Substitutions in a nanobody against a bacterial proteasome subunit

The target was a bacterial proteasome subunit, with the sequence: MTFCVGIRVEEGVVALADTQIVLGSERISKQKLAALDYADDSLFAMTSGLRSVRDKSLTYLGEQLQDQSEPIDRMYKIVNMFGDQLRRVREEDGAALAEAGLRFNTNAIIGGGLHADPSPQLFYVYPQGNWIECAPDSPYFIIGRTTY

The starting nanobody, numbered sequentially along its chain, was: QVQLQESGGGLVQAGGSLRLSCAASGHKYPLSLMGWFRQAPGKEREFVGAISRIDGSTSYADSVKDRFTISRDNAKNTVYLEMNNLKPEDTAVYYCAAAWYSWPDRSDPDDYAYWGQGTQVTVSS

The two are predicted to dock like this:
């Protein structure tokens, strides 16, 4: 069973992930939590699904953040950029994955805080790249699969 | 765009020391994870060690633990590998590697997006 959870608390965001390998024609990373130091702020991303989609989408995101003339000042803008990269990976690889019998079903939890954006934030990103932000009365997201 | 340049390799006697440097350039913001791998002739590339910018923590392969030390100069965007008590089996091409993201398990080369061209370290017996 694969399990990742992000929890927004008063002082910040807590992330928990286990290591997984998903069997098939595509290898899944042994670890799901990526930590990023961006302009002296700390962010994290956790993903489910195929490692190839994780690797390309996160690599593209890192490159896009470097291409900005100034540091991004709002978390939702970073999440939008990730969604753009996820859609880019789907366009590039989706047909080949479908031919191999694999579904493009990556979900992500992105969280952290920027010093320019005063509250810690937690986002859930759907495979299509759209997202929701956690609500105060539901300050957590979970991703994973159940084996049945 | 991101470029990694290793330096400091060379020939050294067994029991001796070397310091490798890896300078990163072509990026606006610091890379979250930088590390070292090595490859001896006819062998697979193996993890040596890595340092995270997130919390400053280091990780080492068991074979080099207590002999090698990784440090980082954030102002120069440079990572160092201090190698002490060198052995003939440390002979290899040493590669600097980097990633935007710091991962809990730092030993998988597939998690590193950028690589240097390598510097030769030869330890004579």
């Amino acid at each position: 069973m694969t399990f990742c959870v992000g929890i927004r608390v008063e002082e910040g965001v807590v992330a928990l992930a286990d290591t997984q390998i998903v069997l098939g024609s595509e290898r899944i990373s042994k670890q799901k939590l990526a930590a990023l130091d961006y302009a002296d702020d700390s962010l994290f991303a956790m993903t489910s699904g195929l490692r190839s989609v994780r690797d390309k989408s996160l690599t593209y995101l890192g490159e896009q953040l470097q291409d900005q003339s100034e540091p991004i000042d709002r978390m939702y803008k970073i999440v939008n950029m990730f969604g753009d990269q996820l859609r880019r990976v789907r366009e590039e690889d989706g047909a080949a994955l479908a031919e191999a019998g694999l579904r493009f079903n990556t979900n992500a939890i992105i969280g952290g805080g920027l010093h320019a954006d005063p509250s810690p934030q937690l986002f859930y990103v759907y495979p299509q790249g759209n997202w929701i932000e956690c609500a105060p009365d539901s300050p957590y997201f979970i991703i994973g699969r159940t084996t049945y | 765009q991101v470029q990694l340049q290793e330096s400091g390799g060379g020939l050294v006697q067994a029991g001796g020391s070397l310091r490798l440097s890896c300078a990163a350039s072509g990026h606006k913001y610091p890379l979250s994870l930088m590390g070292w791998f090595r490859q001896a002739p006819g062998k697979e590339r193996e993890f040596v060690g890595a340092i995270s910018r997130i919390d400053g923590s280091t990780s080492y392969a068991d074979s080099v633990k207590d002999r090698f030390t990784i440090s980082r100069d954030n102002a120069k965007n440079t990572v160092y590998l201090e190698m002490n008590n060198l052995k003939p089996e440390d002979t290899a091409v040493y590669y600097c590697a980097a990633a935007w993201y710091s991962w809990p398990d730092r030993s998988d080369p597939d998690d590193y997006a950028y690589w240097g061209q390598g510097t030769q370290v030869t330890v004579s017996s």

All structures and binding outcomes described here were predicted by computer, not measured.

The first mutant was R53T+W103A. In CDR2 of the binder, Arg53 had formed salt bridges with the target's Asp37 and Asp40, while Trp103 in CDR3 had rested against the target's Gln31, Leu33, Ala34, Arg54 and Leu58. The mutant was predicted to bind far more weakly than the starting design. It could not be placed reliably on the target, and since a charge and a large ring were removed together, neither loss could be singled out.

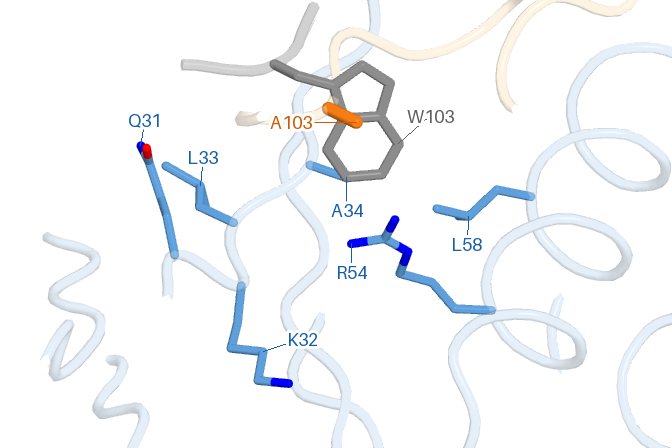
W103A near target residues Gln31, Leu33, Ala34, Arg54 and Leu58, with the old side chain gray, the new one orange and the target's residues blue. In every panel, a dashed line is a polar contact in that particular model; the discussion ignores those that don't recur across predictions.

Y101M replaced a CDR3 tyrosine that lay against the target's Ala34, Leu36 and Leu58 and hydrogen-bonded to the backbone of Leu58. Predicted binding was much weaker than for the starting design, and no dependable pose emerged. Methionine is hydrophobic too, but this patch probably favored a rigid ring with a polar tip over a flexible chain.

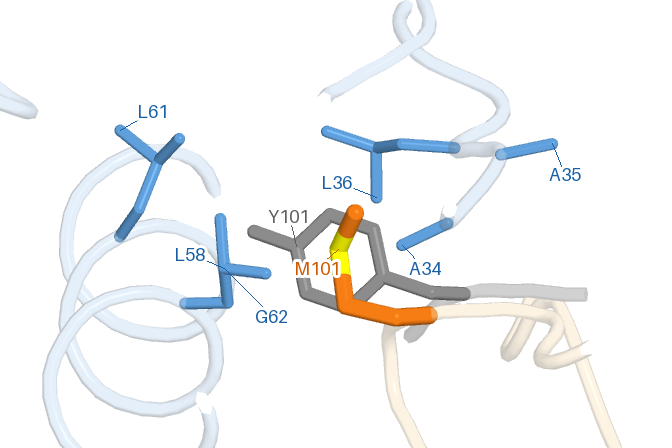
Y101M beside the target's Ala34, Leu36 and Leu58.

In CDR2, I54Y altered an isoleucine that touched the target strand at Ala35, Leu36 and Asp37. The change made little difference to predicted binding and was not kept. Tyrosine still met Ala35 and Leu36 but reached Ser42 in place of Asp37, suggesting room for a larger side chain without any reward for bulk alone.

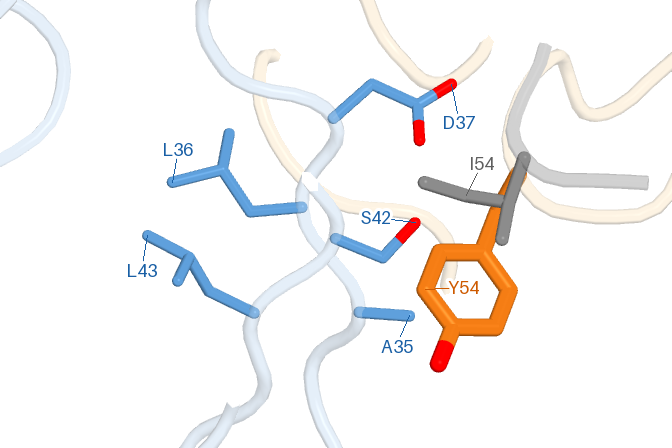
I54Y beside the target's Ala35, Leu36, Asp37 and Ser42.

Next came D111F in CDR3. The binder's Asp111 had hydrogen-bonded to the target's Gln31 and formed salt bridges with its Arg51 and Arg54, while sitting near the like charge of its Asp55. This mutant was predicted to bind more weakly than the starting design. Its position on the target was uncertain, but a large nonpolar ring was plausibly a poor fit among so many charged groups.

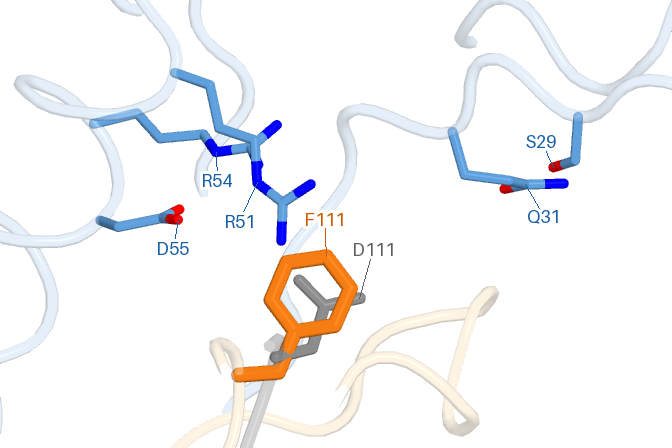
D111F near the target's Gln31, Arg51, Arg54 and Asp55.

S102T changed a CDR3 serine whose backbone hydrogen-bonded to the backbone of the target's Ala35. Binding was predicted to stay about the same, so the starting design remained in place. Threonine preserved the backbone bond, as expected of a similar side chain, although the binder's Ser32 lost its bond to the backbone of the target's Asp37.

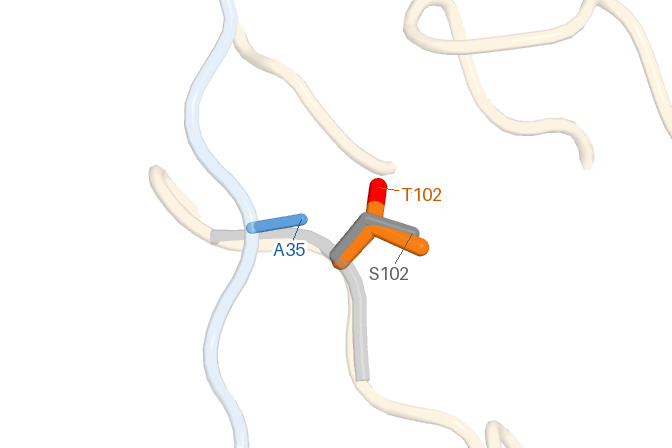
S102T next to the target's Ala35.

W103V replaced the CDR3 tryptophan that spanned the target's Gln31, Leu33, Ala34, Arg54 and Leu58. The mutant was predicted to bind more tightly and became the best design so far. Valine touched only Gln31 and Ala34, but contacts shifted around it. The binder's Tyr101 let go of the target's Leu36 and Leu58 backbone and hydrogen-bonded to its Asp55, while the binder's Tyr114 gained a bond to the target's Glu63 and Tyr29 moved off the target's Pro71. The smaller side chain may have let CDR3 settle better against the target helix, so touching more residues was not in itself an advantage.

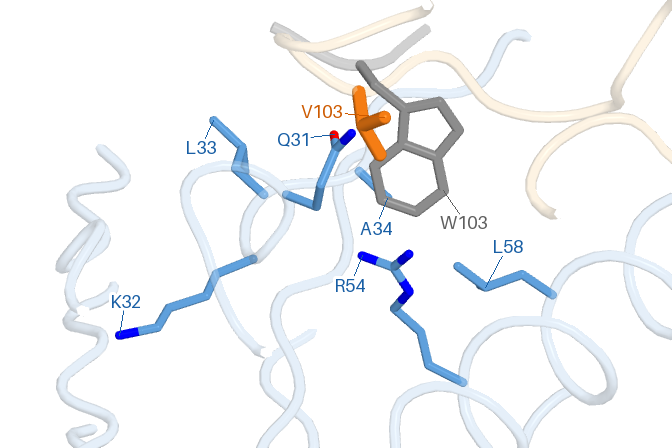
W103V among the target's Gln31, Leu33, Ala34, Arg54 and Leu58.

With Val103 carried forward, S102A removed the hydroxyl from the serine that paired, backbone to backbone, with the target's Ala35. Weaker binding was predicted than for the best design so far. The backbone bond survived, so the contacts did not explain the decline. Since threonine had been tolerated, a hydroxyl here may have helped hold the loop in shape.

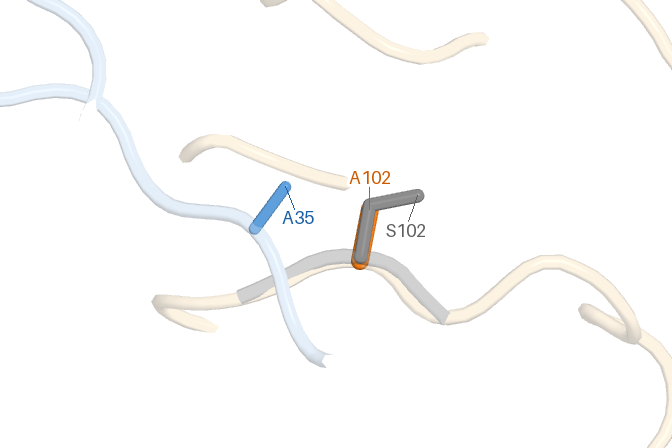
S102A next to the target's Ala35.

In CDR1, S32T added a methyl group to a serine that had hydrogen-bonded to the backbone of the target's Asp37. The prediction was for tighter binding, and this mutant became the best design so far. Thr32 bonded to the Asp37 side chain instead. Threonine's branched shape may have held its hydroxyl in a good position for that carboxylate.

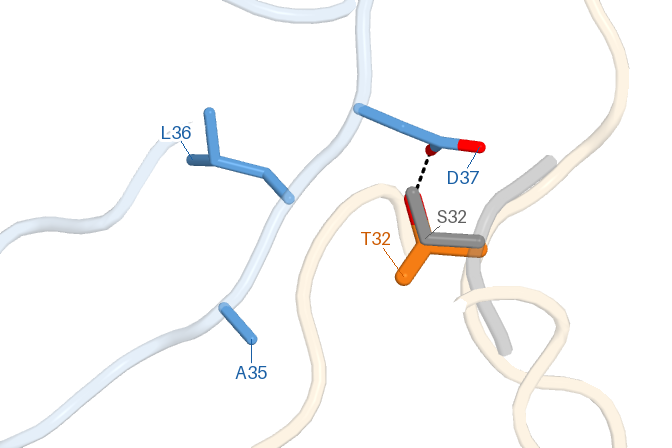
S32T beside the target's Ala35, Leu36 and Asp37.

D111S, made with Thr32 and Val103 in place, removed the CDR3 charge that paired with the target's Arg51 and Arg54 and lay near its Asp55. Predicted binding was essentially unchanged, and aspartate was retained. Serine hydrogen-bonded to Arg51, and the binder's Pro104 gained contact with the target's Gln31. Relief from repulsion by Asp55 may have offset the lost salt bridges. Taken with D111F, this suggested that a small polar residue mattered more here than a charge.

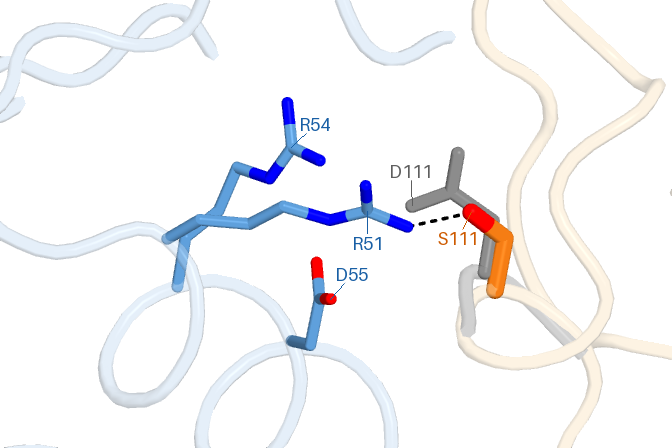
D111S near the target's Arg51, Arg54 and Asp55.

T32R+R53Y changed both the CDR1 threonine that hydrogen-bonded to the target's Asp37 and the CDR2 arginine, which now formed a salt bridge with Asp37 and bonded to the backbone of the target's Ala39. The pair was predicted to bind far more weakly than the best design so far, with no trustworthy pose. A new arginine near Asp37 evidently did not make up for what was lost, though the effects of the substitutions could not be separated.

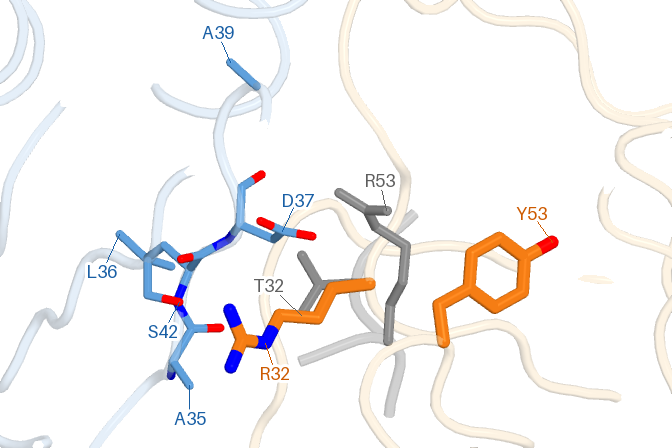
T32R+R53Y near the target's Ala35, Leu36, Asp37, Ala39 and Ser42.

R53T was then made alone, shortening the binder arginine that reached the target's Asp37 and Ala39. The model predicted much weaker binding and could not settle on a placement. Threonine probably lacked the length and hydrogen-bonding reach to span the strand and the loop beyond it. This substitution might therefore have been enough to account for the first mutant's result.

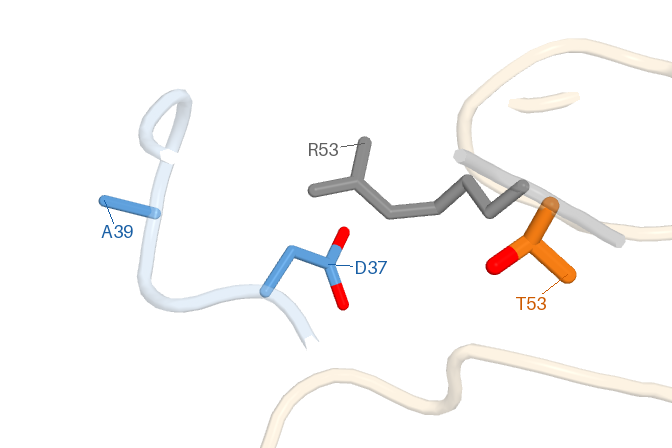
R53T laid onto the earlier design's pose, near the target's Asp37 and Ala39.

P30R+D105H combined a change at CDR1 Pro30, which had no consistent contact with the target, and one at CDR3 Asp105, which lay against the target's Gln31. Predicted binding fell far below that of the best design so far. No reliable pose was available to explain why. Proline restrains a backbone and aspartate often stabilizes turns, so either substitution could have disturbed a loop.

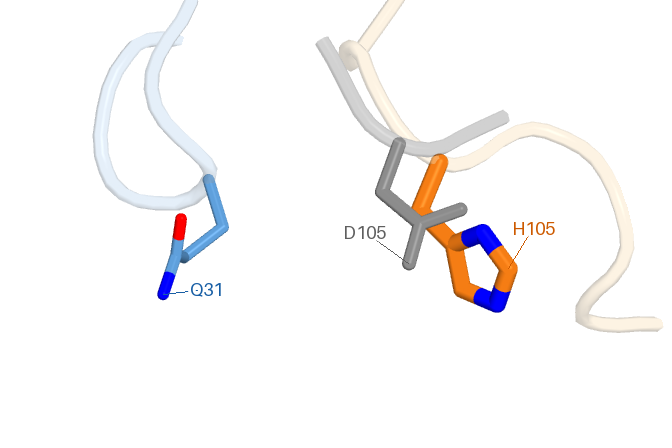
D105H beside the target's Gln31.

W100Y exchanged one aromatic residue for another in CDR3, where Trp100 lay along the target helix over Thr59, Gly62 and Gln66. This mutant was predicted to bind far more weakly. Tyrosine kept Gly62 and Gln66 but touched Glu63 in place of Thr59. Glycine leaves a shallow hollow on a helix, which tryptophan's broad double ring probably covered better than a single ring could.

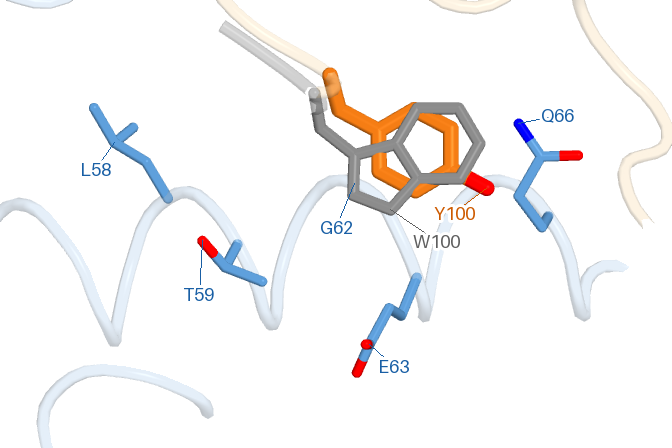
W100Y against the target helix at Thr59, Gly62, Glu63 and Gln66.

In D55S+W100F, the same tryptophan over the target's Thr59, Gly62 and Gln66 was replaced along with the binder's Asp55, a CDR2 residue with no lasting target contact. Much weaker binding was predicted than for the best design so far. Ser55 also stayed clear of the target, Phe100 touched the same residues as tyrosine had, and the binder's Thr32 lost its bond to the target's Asp37. The resemblance to W100Y pointed to the smaller ring, although an effect of D55S could not be excluded.

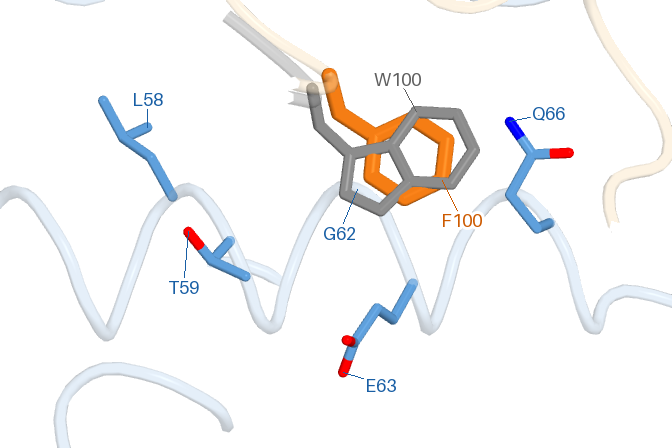
W100F against the target helix at Thr59, Gly62, Glu63 and Gln66.

D55Y+W100N altered those binder positions again, the aspartate that stood apart from the target and the tryptophan that covered its helix around Gly62. It too was predicted to bind far more weakly, and its pose was uncertain. Small, polar asparagine would be expected to cover little of the helix, in keeping with the other substitutions of Trp100, but Tyr55 may also have contributed.

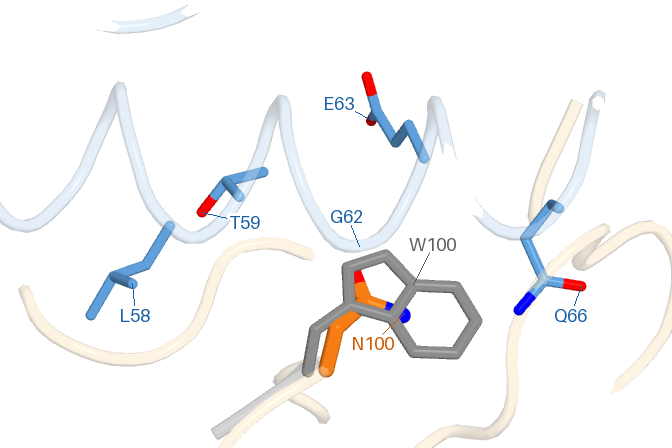
W100N laid onto the earlier design's pose, near the target's Thr59, Gly62 and Gln66.

Y29D+I54R introduced charges into CDR1 and CDR2. The binder's Tyr29 had touched the target's Tyr38, Ala39 and Gln66, hydrogen-bonding to Tyr38 and, through its backbone, to Gln66. The binder's Ile54 had rested on the target's Ala35, Leu36 and Asp37. Together the substitutions were predicted to tighten binding, giving a new best design so far. Asp29 kept the backbone bond and the packing against Gln66 and added a side-chain bond to it, while the binder's new Arg54 lay against the target's Ser42 and hydrogen-bonded to it. The binder's Ala113 also met the target's Thr59, and Arg53 lost its salt bridge with Asp37. The new polar contacts may have outweighed those given up, but neither substitution could be credited alone.

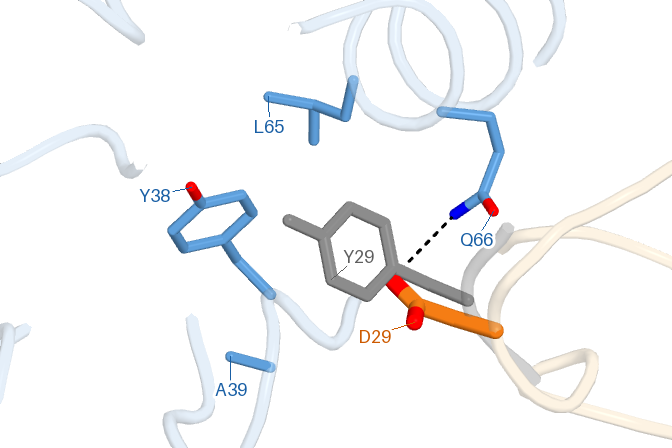
Y29D near the target's Tyr38, Ala39 and Gln66.

On that background, D29G removed the CDR1 side chain that touched and hydrogen-bonded to the target's Gln66. The mutant was predicted to bind more weakly and was set aside. Gly29 kept only the backbone bond, and the binder's Lys28 lost its own backbone bond to Gln66. Elsewhere in the binder, Ala113 left the target's Thr59, Trp100 reached its Glu63, and Arg53 traded packing on Asp37 for a salt bridge. Losing the side chain and gaining glycine's flexibility probably loosened CDR1.

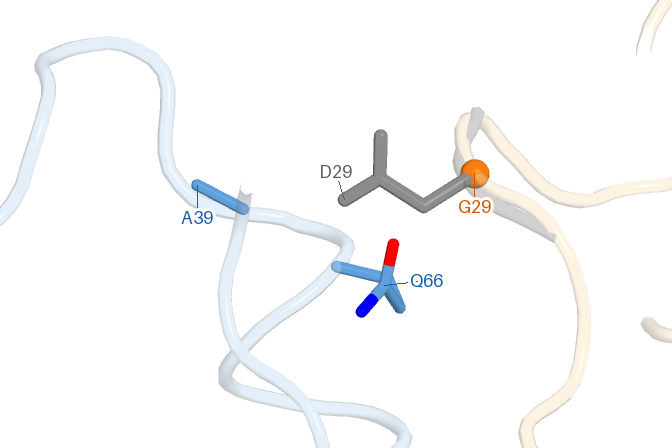
D29G near the target's Ala39 and Gln66.

The best design overall carried Y29D+S32T+I54R+W103V. It was predicted to bind far more tightly than the starting nanobody, although its modelled interface was only moderately certain.

Its sequence was: QVQLQESGGGLVQAGGSLRLSCAASGHKDPLTLMGWFRQAPGKEREFVGAISRRDGSTSYADSVKDRFTISRDNAKNTVYLEMNNLKPEDTAVYYCAAAWYSVPDRSDPDDYAYWGQGTQVTVSS

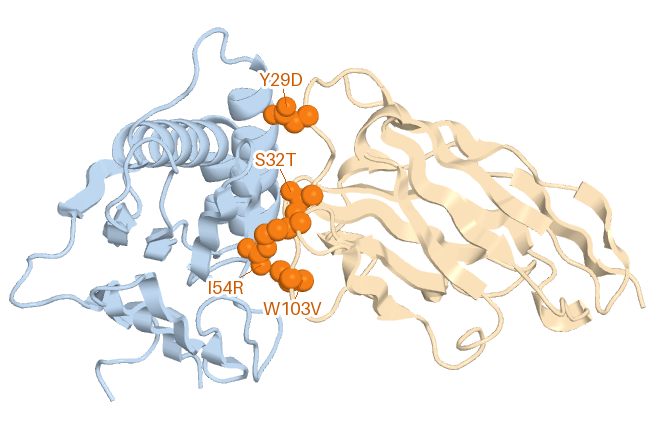
The final complex, with the target pale blue, the binder pale orange and side chains that differ from the start shown as orange spheres.

Along the target helix, the predictions favored a broad tryptophan at binder position 100, over Gly62 and Gln66, and a tyrosine at 101, covering Ala34, Leu36 and Leu58 and bonding to the target's Asp55. Along the target strand, they favored a small hydroxyl-bearing residue at 102, whose backbone paired with Ala35, and compact valine over tryptophan at 103. The target's Asp37 was best served by threonine at 32 and the long arginine at 53, which also reached the Ala39 backbone and apparently offered more than a salt bridge. Aspartate at 29, facing the target's Gln66, and arginine at 54, facing its Ser42, were favored as a pair. Near the target's Arg51 and Arg54, where the binder's Asp108 also formed a salt bridge with Arg51, position 111 suited a small polar residue, charged or not.

The predictions disfavored smaller side chains at binder position 100, methionine at 101, alanine at 102, phenylalanine at 111, glycine at 29 and every mutant that lacked Arg53. They also argued for caution in changing Pro30 and Asp105 together, however little those binder residues touched the target.